# Reading a Nanobody Interface on the Enzyme QueE, Change by Change

The target is 7-carboxy-7-deazaguanine synthase QueE from Bacteria.

Target sequence: MPIEQVDKRVSIVMDIKTPASKESDKNRFENIAFLKPSDQVKFVICDEKDYLWSKAKLDQYDLCTKVDEILFSPSFEEIEPAQLAEWILRDKLKIRMQMQLHKQIWGSVAGK

Starting nanobody, numbered sequentially along the chain: EVQLVESGGGLVQAGGSLRLSCVASGIISEDSAFAWYRQPPGNERDWVATIGSRSKYYADSVKGRFTVSRDNAKNTLYLQMNSLEPEDTATYYCWDLWEDIWGQGTLVTVSS

Every structure and every binding effect described here is a computed estimate, and only experiments could confirm any of it.

## CDR1 and CDR2 near Asp59

Trial 1 makes two changes to the starting design: glutamate in place of Asp31, in CDR1, and aspartate in place of Gly52, in CDR2. Together they are predicted to be strongly harmful. In the baseline, the binder's Asp31 only grazes the target's Gln60, and Gly52 sits lightly against the target's Asp59. With both changes made, the model no longer places the nanobody confidently, so there are no new contacts to read. A likely contributor is charge, since the new Asp52 would bring a negative group close to the target's negative Asp59. The pair does not show how much each change matters, and the baseline stays as it was.

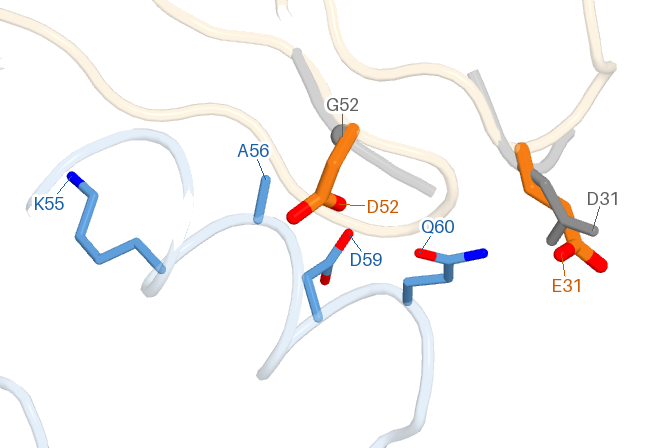
Aspartate in place of Gly52 and glutamate in place of Asp31, modelled onto the earlier design's pose, with the old side chains gray, the new ones orange, and the target's Lys55, Ala56, Asp59 and Gln60 blue. The close-ups each come from a single predicted structure, whose polar contacts are dashed; the text goes by what most predictions agree on, which may be fewer bonds.

Trial 2 puts serine in place of Gly52 and phenylalanine in place of Trp98, which lies in CDR3. Predicted binding is stronger, and both changes are carried forward into a new baseline. Gly52 had almost no contact to offer, whereas Ser52 packs against the target's Ala56 and Asp59 and hydrogen-bonds to Asp59. Phe98 keeps the contacts of the tryptophan before it, with the target's Trp53, Ala56 and Lys57. The rest of CDR2 resettles: the backbones of Ser53, Arg54 and Ser55 lose hydrogen bonds to Asp59, while the Ser53 side chain bonds to the backbone of Asp59 and Gln60, and Arg54 gains a salt bridge with the target's Asp62. A small polar side chain plausibly suits position 52, but the gain belongs to the pair.

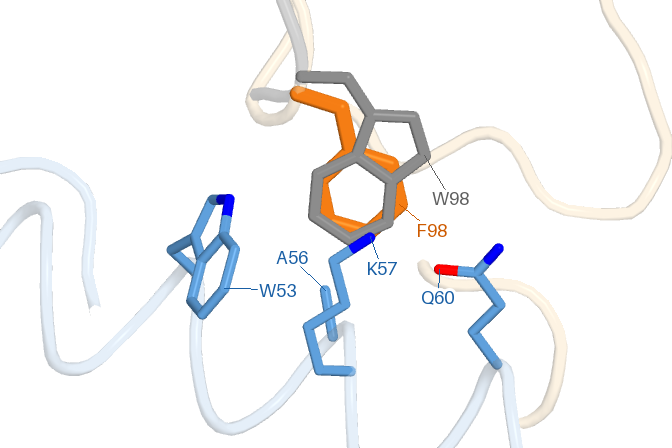
Phenylalanine in place of Trp98, near the target's Trp53, Ala56, Lys57 and Gln60.

## The far end of CDR2, and Phe98

Trial 3 tests arginine in place of Tyr57, at the far end of CDR2. Affinity is expected to fall sharply, and the change is not kept. Tyr57 packs on the target's Lys55, Asp91 and Leu93 and hydrogen-bonds to Asp59. The arginine variant gives no pose the model trusts. Arginine lacks the aromatic ring and adds positive charge near Lys55, which probably outweighs any attraction to Asp91.

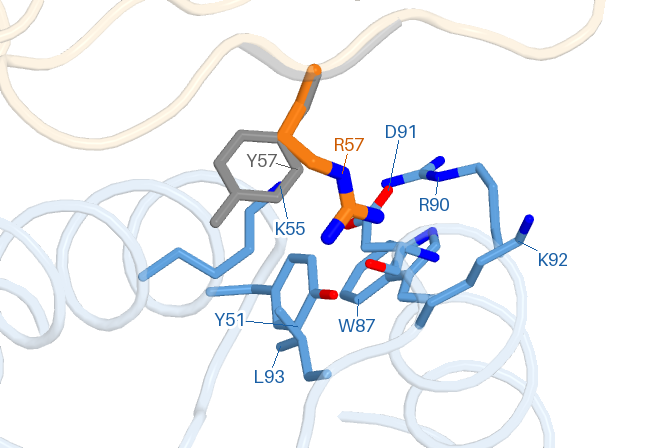
Arginine in place of Tyr57, modelled onto the earlier design's pose, with the target's Tyr51, Lys55, Trp87, Arg90, Asp91, Lys92 and Leu93.

Trial 4 combines isoleucine in place of Thr50, in CDR2, with phenylalanine in place of Tyr57. Predicted binding is far weaker, so the baseline stands. Thr50 has only a slight contact with the target's Leu52, while Tyr57 makes the contacts just described. Phenylalanine keeps the ring but loses the hydroxyl, and with it the means to hydrogen-bond to Asp59; isoleucine is larger and less polar than threonine. Either could contribute, but the model finds no reliable placement for the pair, and neither change can be singled out.

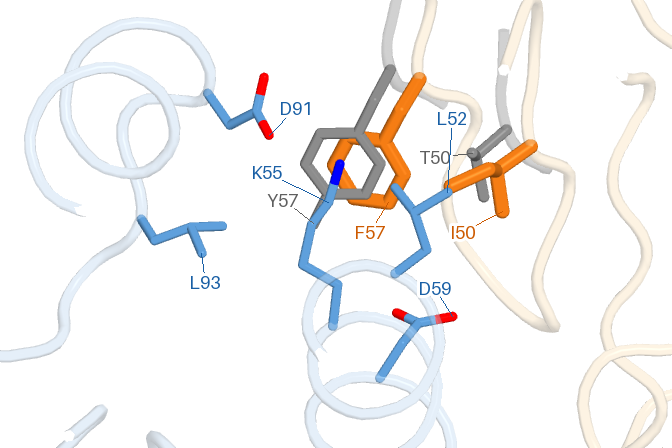
Phenylalanine in place of Tyr57 and isoleucine in place of Thr50, with the target's Leu52, Lys55, Asp59, Asp91 and Leu93.

Trial 5 pairs tyrosine in place of Ser55, in CDR2, with aspartate in place of Phe98. The result is predicted to be strongly harmful, and neither change is adopted. Ser55 sits lightly against Asp59, and Phe98 packs on Trp53, Ala56 and Lys57. Once more the binding pose becomes uncertain. Aspartate gives up the aromatic surface that meets Trp53, and the nearby Lys57 evidently does not make up for it. The bulkier Tyr55 may also hurt, and the trial cannot separate the two.

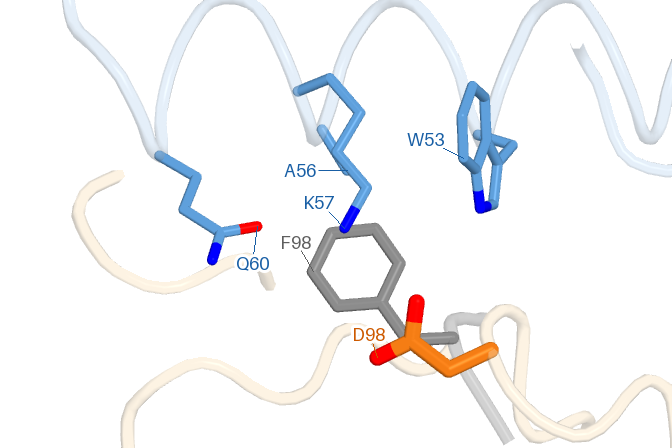
Aspartate in place of Phe98, with the target's Trp53, Ala56, Lys57 and Gln60.

## Positions 52 to 54, facing Asp59

Trial 6 changes one residue, with aspartate in place of Ser52. It is expected to reduce affinity greatly, and Ser52 remains in the baseline. That serine packs on Ala56 and Asp59 and hydrogen-bonds to Asp59; with aspartate there, the modelled complex loses its confident arrangement. Repulsion between two negative side chains is the simplest explanation, and here no second change clouds the reading.

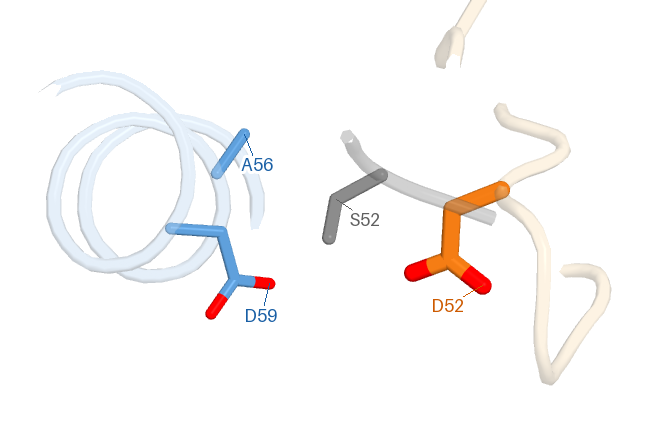
Aspartate in place of Ser52, with the target's Ala56 and Asp59.

Trial 7 reverses the charge at the same place: arginine in place of Ser52. This too is predicted to be strongly harmful, and it is set aside. Arginine could in principle attract Asp59, yet the model again cannot settle on a pose. Size is the likely problem, since arginine is much longer than the serine that packs closely on Ala56 and Asp59. Opposite charge alone does not make a side chain suitable.

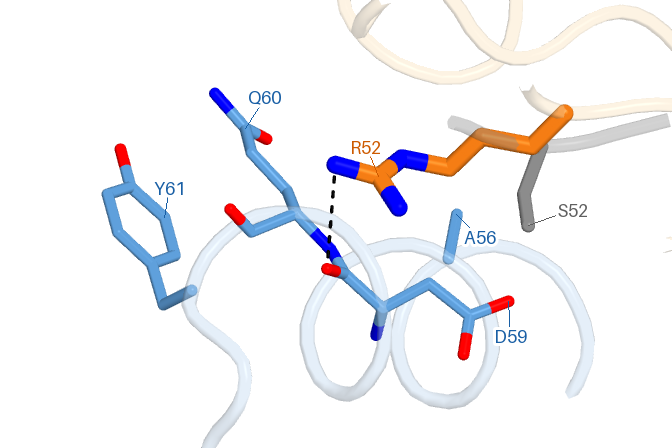
Arginine in place of Ser52, with the target's Ala56, Asp59, Gln60 and Tyr61.

Trial 8 makes two neighbouring changes in CDR2, lysine in place of Ser53 and histidine in place of Arg54. Together they are predicted to be helpful, and both enter the baseline. Ser53 had used its side chain to bond to the backbone of Asp59 and Gln60; Lys53 instead packs on both residues, and its own backbone bonds to Asp59. His54 loses the salt bridge with Asp62 but still packs on Asp59, also with a backbone hydrogen bond to it. Nearby, the Ser55 backbone bonds to Asp59, Phe98 reaches Gln60, and Tyr57 gives up its hydrogen bond to Asp59. A positive lysine plausibly suits this acidic spot, though the credit is shared.

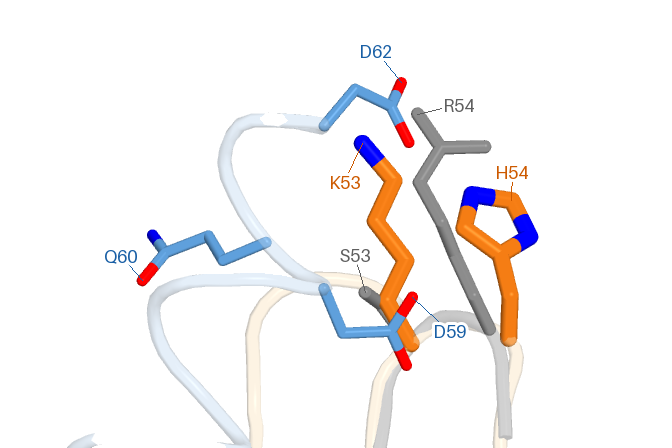
Histidine in place of Arg54 and lysine in place of Ser53, with the target's Asp59, Gln60 and Asp62.

## The CDR2 rim and its neighbours

Trial 9 places asparagine at position 57, in place of Tyr57. Predicted binding is weaker, and the tyrosine stays. Tyr57 packs on Lys55, Asp91 and Leu93; Asn57 replaces all of that with a hydrogen bond to Lys55. The binder also loses the side-chain bond from Ser55 to Asp59 and the packing of its own Asp60 on the target's Arg90. A small polar group probably cannot cover the surface that the aromatic ring covers.

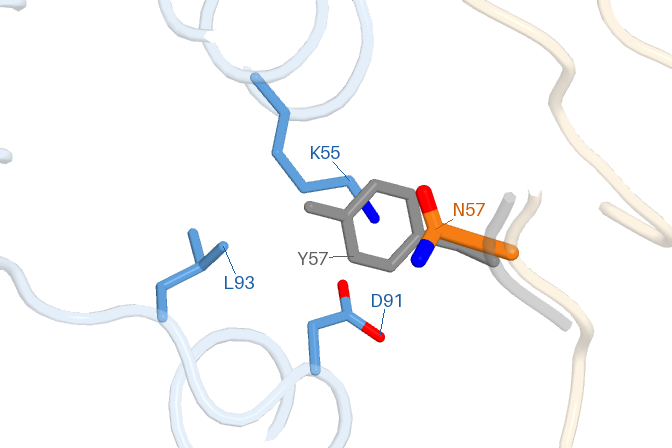
Asparagine in place of Tyr57, with the target's Lys55, Asp91 and Leu93.

Trial 10 joins asparagine in place of Asp31 to tyrosine in place of Ser52. Affinity is expected to drop severely, and the baseline is unchanged. Before the changes, Asp31 packs on Gln60, and Ser52 holds its contacts with Ala56 and Asp59. Afterwards no dependable pose remains. Tyrosine's bulk at position 52 is a reasonable suspect, but this trial does not isolate it.

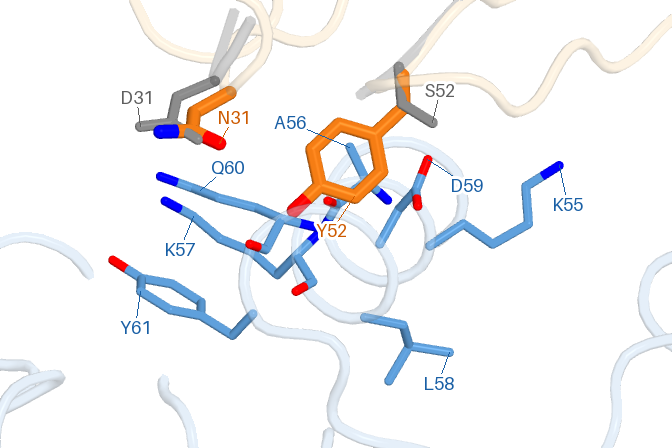
Tyrosine in place of Ser52 and asparagine in place of Asp31, modelled onto the earlier design's pose, with the target's Lys55, Ala56, Lys57, Leu58, Asp59, Gln60 and Tyr61.

Trial 11 tries asparagine in place of Ser52 together with tryptophan in place of Phe98. The two are predicted to be harmless, leaving binding about level, and they are not carried forward. Asn52 still packs on Ala56 and Asp59 but lacks the hydrogen bond to Asp59. Trp98 keeps Trp53, Ala56 and Lys57 but not Gln60, and Lys53 loses its packing on Asp59 and Gln60. The contacts alone do not explain why so many losses cost so little.

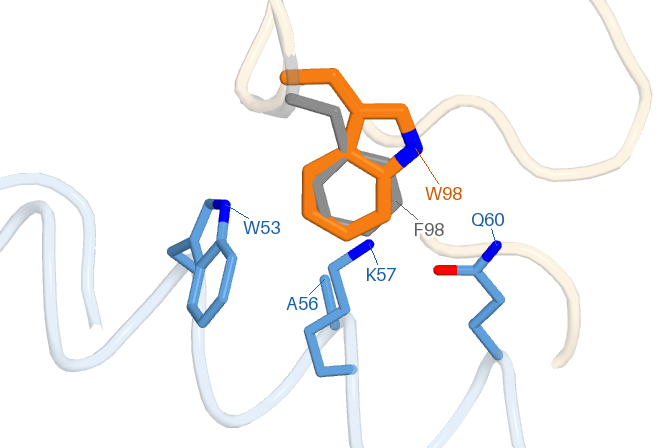
Tryptophan in place of Phe98, with the target's Trp53, Ala56, Lys57 and Gln60.

Trial 12 returns arginine to position 54, in place of His54. Predicted binding hardly moves, so the histidine is retained. Both residues have a backbone hydrogen bond to Asp59. Histidine adds packing on Asp59, while arginine forms salt bridges with Asp59 and Asp62. The extra charge pairing seems to bring little net benefit here.

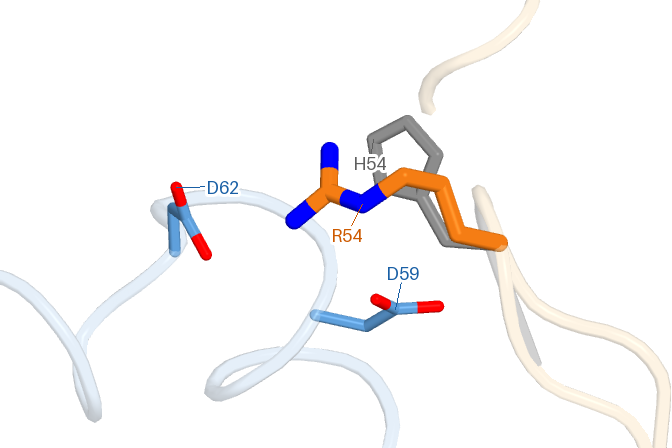
Arginine in place of His54, with the target's Asp59 and Asp62.

Trial 13 swaps in two asparagines, one in place of Asp31 and one in place of Ser55. The pair is expected to leave affinity essentially unchanged, and the baseline keeps its original residues. Asn31 packs on Gln60 just as Asp31 does. Asn55 preserves both hydrogen bonds to Asp59, from backbone and side chain, and adds some packing. Both changes keep a modest polar side chain, which fits the quiet result.

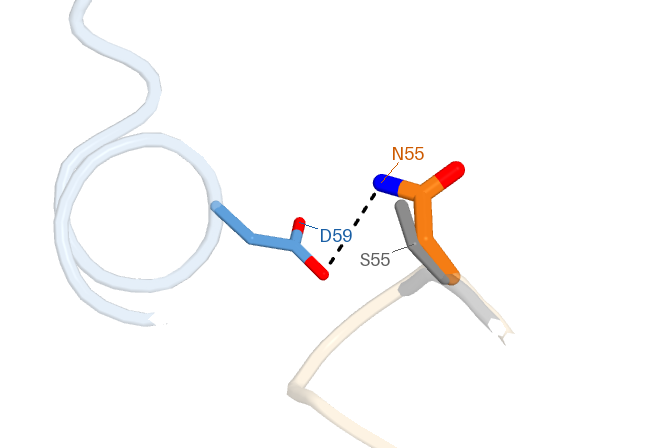
Asparagine in place of Ser55, with the target's Asp59.

## Around Leu52, from CDR2 to CDR3

Trial 14 introduces phenylalanine in place of Thr50. It is predicted to be harmful, and threonine stays. This may surprise, because Phe50 gains packing on Leu52, Lys55 and Ala56 where Thr50 barely reached Leu52, and the binder's Trp47 newly meets the target's Glu48. Against that, Lys53 and Phe98 both lose their contact with Gln60. The large ring may be disturbing its neighbours, so more contact at one position need not mean better binding overall.

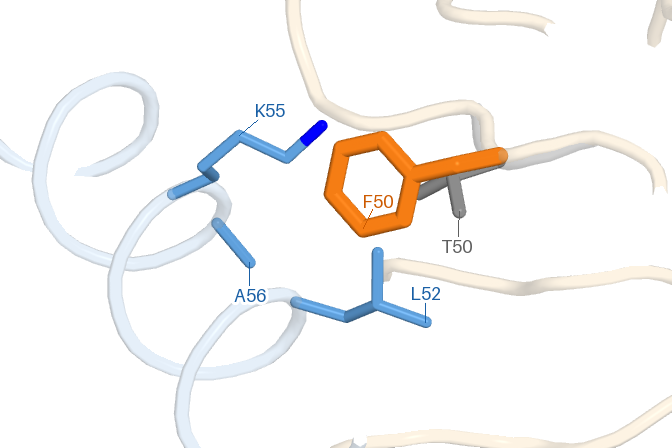
Phenylalanine in place of Thr50, with the target's Leu52, Lys55 and Ala56.

Trial 15 makes a subtle CDR3 change, isoleucine in place of Leu97. Predicted binding is stronger, and isoleucine joins the baseline. Leu97 packs on Leu52 alone; Ile97 packs on Leu52 and Trp53, and the framework residue Tyr37 gains packing on Glu48. The two side chains are equally greasy and equal in size, so the difference probably lies in shape.

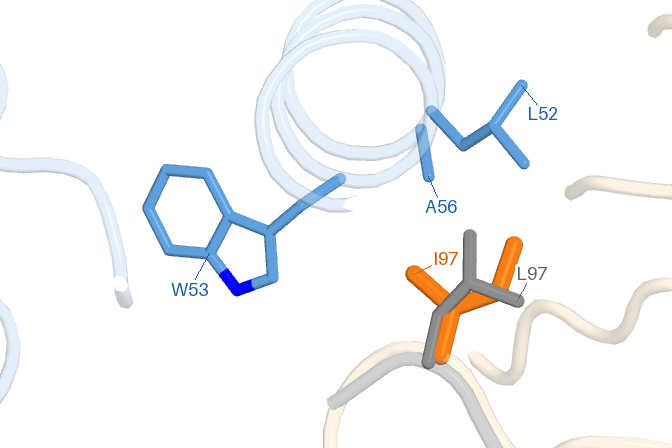
Isoleucine in place of Leu97, with the target's Leu52, Trp53 and Ala56.

Trial 16 combines glutamate in place of Ala33, in CDR1, with phenylalanine in place of Ser52. Predicted binding is much weaker, and both are rejected. Ala33 lies lightly against Ala56, and Ser52 keeps its usual contacts with Ala56 and Asp59. The changed design has no confident placement. A charged group beside a small nonpolar residue and a bulky ring at position 52 are both plausible causes, not separated here.

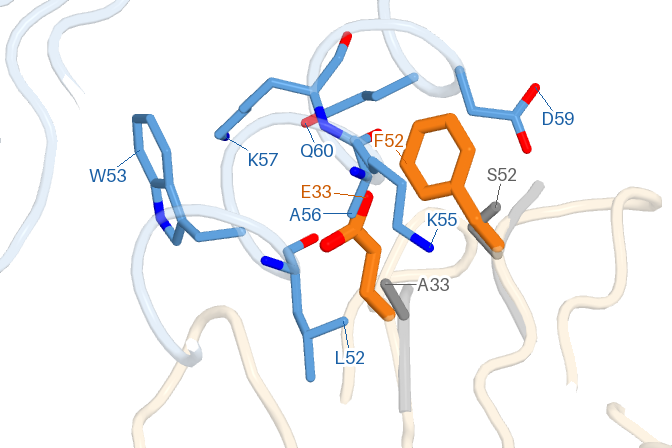
Phenylalanine in place of Ser52 and glutamate in place of Ala33, modelled onto the earlier design's pose, with the target's Leu52, Trp53, Lys55, Ala56, Lys57, Asp59 and Gln60.

## The whole interface

The best design is therefore the baseline set in trial 15. It carries Ser52, Lys53, His54, Ile97 and Phe98, and is predicted to bind far more strongly than the starting nanobody.

Best design: EVQLVESGGGLVQAGGSLRLSCVASGIISEDSAFAWYRQPPGNERDWVATISKHSKYYADSVKGRFTVSRDNAKNTLYLQMNSLEPEDTATYYCWDIFEDIWGQGTLVTVSS

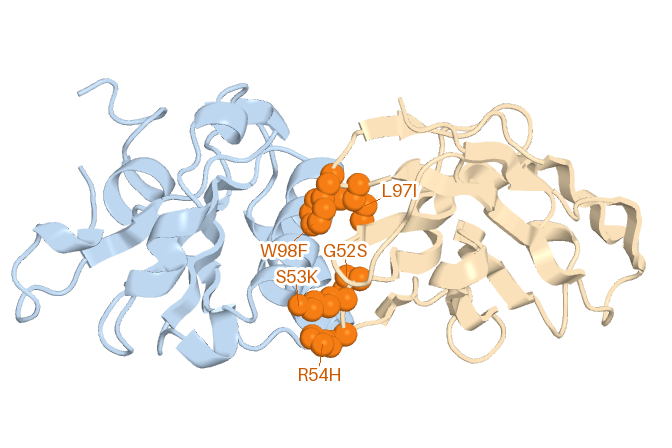
The whole final complex, with the target pale blue, the binder pale orange, and the side chains that differ from the start shown as orange spheres.

## What this target wants from a binder

The predictions favor a CDR2 that fits closely around the target's Asp59. Position 52 wants a small, polar, uncharged side chain: serine serves well, and asparagine is tolerated alongside Trp98. Aspartate and arginine each fail there alone, and tyrosine and phenylalanine fail in pairs. Lysine at 53 looks favorable, though it arrived with His54; position 54 accepts histidine or arginine about equally. Position 55 does well with serine or asparagine.

Position 57 favors tyrosine, whose ring covers Lys55, Asp91 and Leu93. Arginine and asparagine are both worse, and phenylalanine remains unresolved because it was tried only with Ile50. At position 50, threonine is preferred to phenylalanine.

In CDR3, position 98 wants an aromatic residue against Trp53, Ala56 and Lys57, and position 97 favors isoleucine over leucine. Several contacts went untested but persist in the best design: Tyr37 with Glu48, Trp95 on Lys49 and Leu52, and the salt bridge from Asp100 to Lys49. Keeping them is the cautious choice. Above all, the predictions advise against negative charge or bulk at position 52, and against judging a change only by the contacts it adds.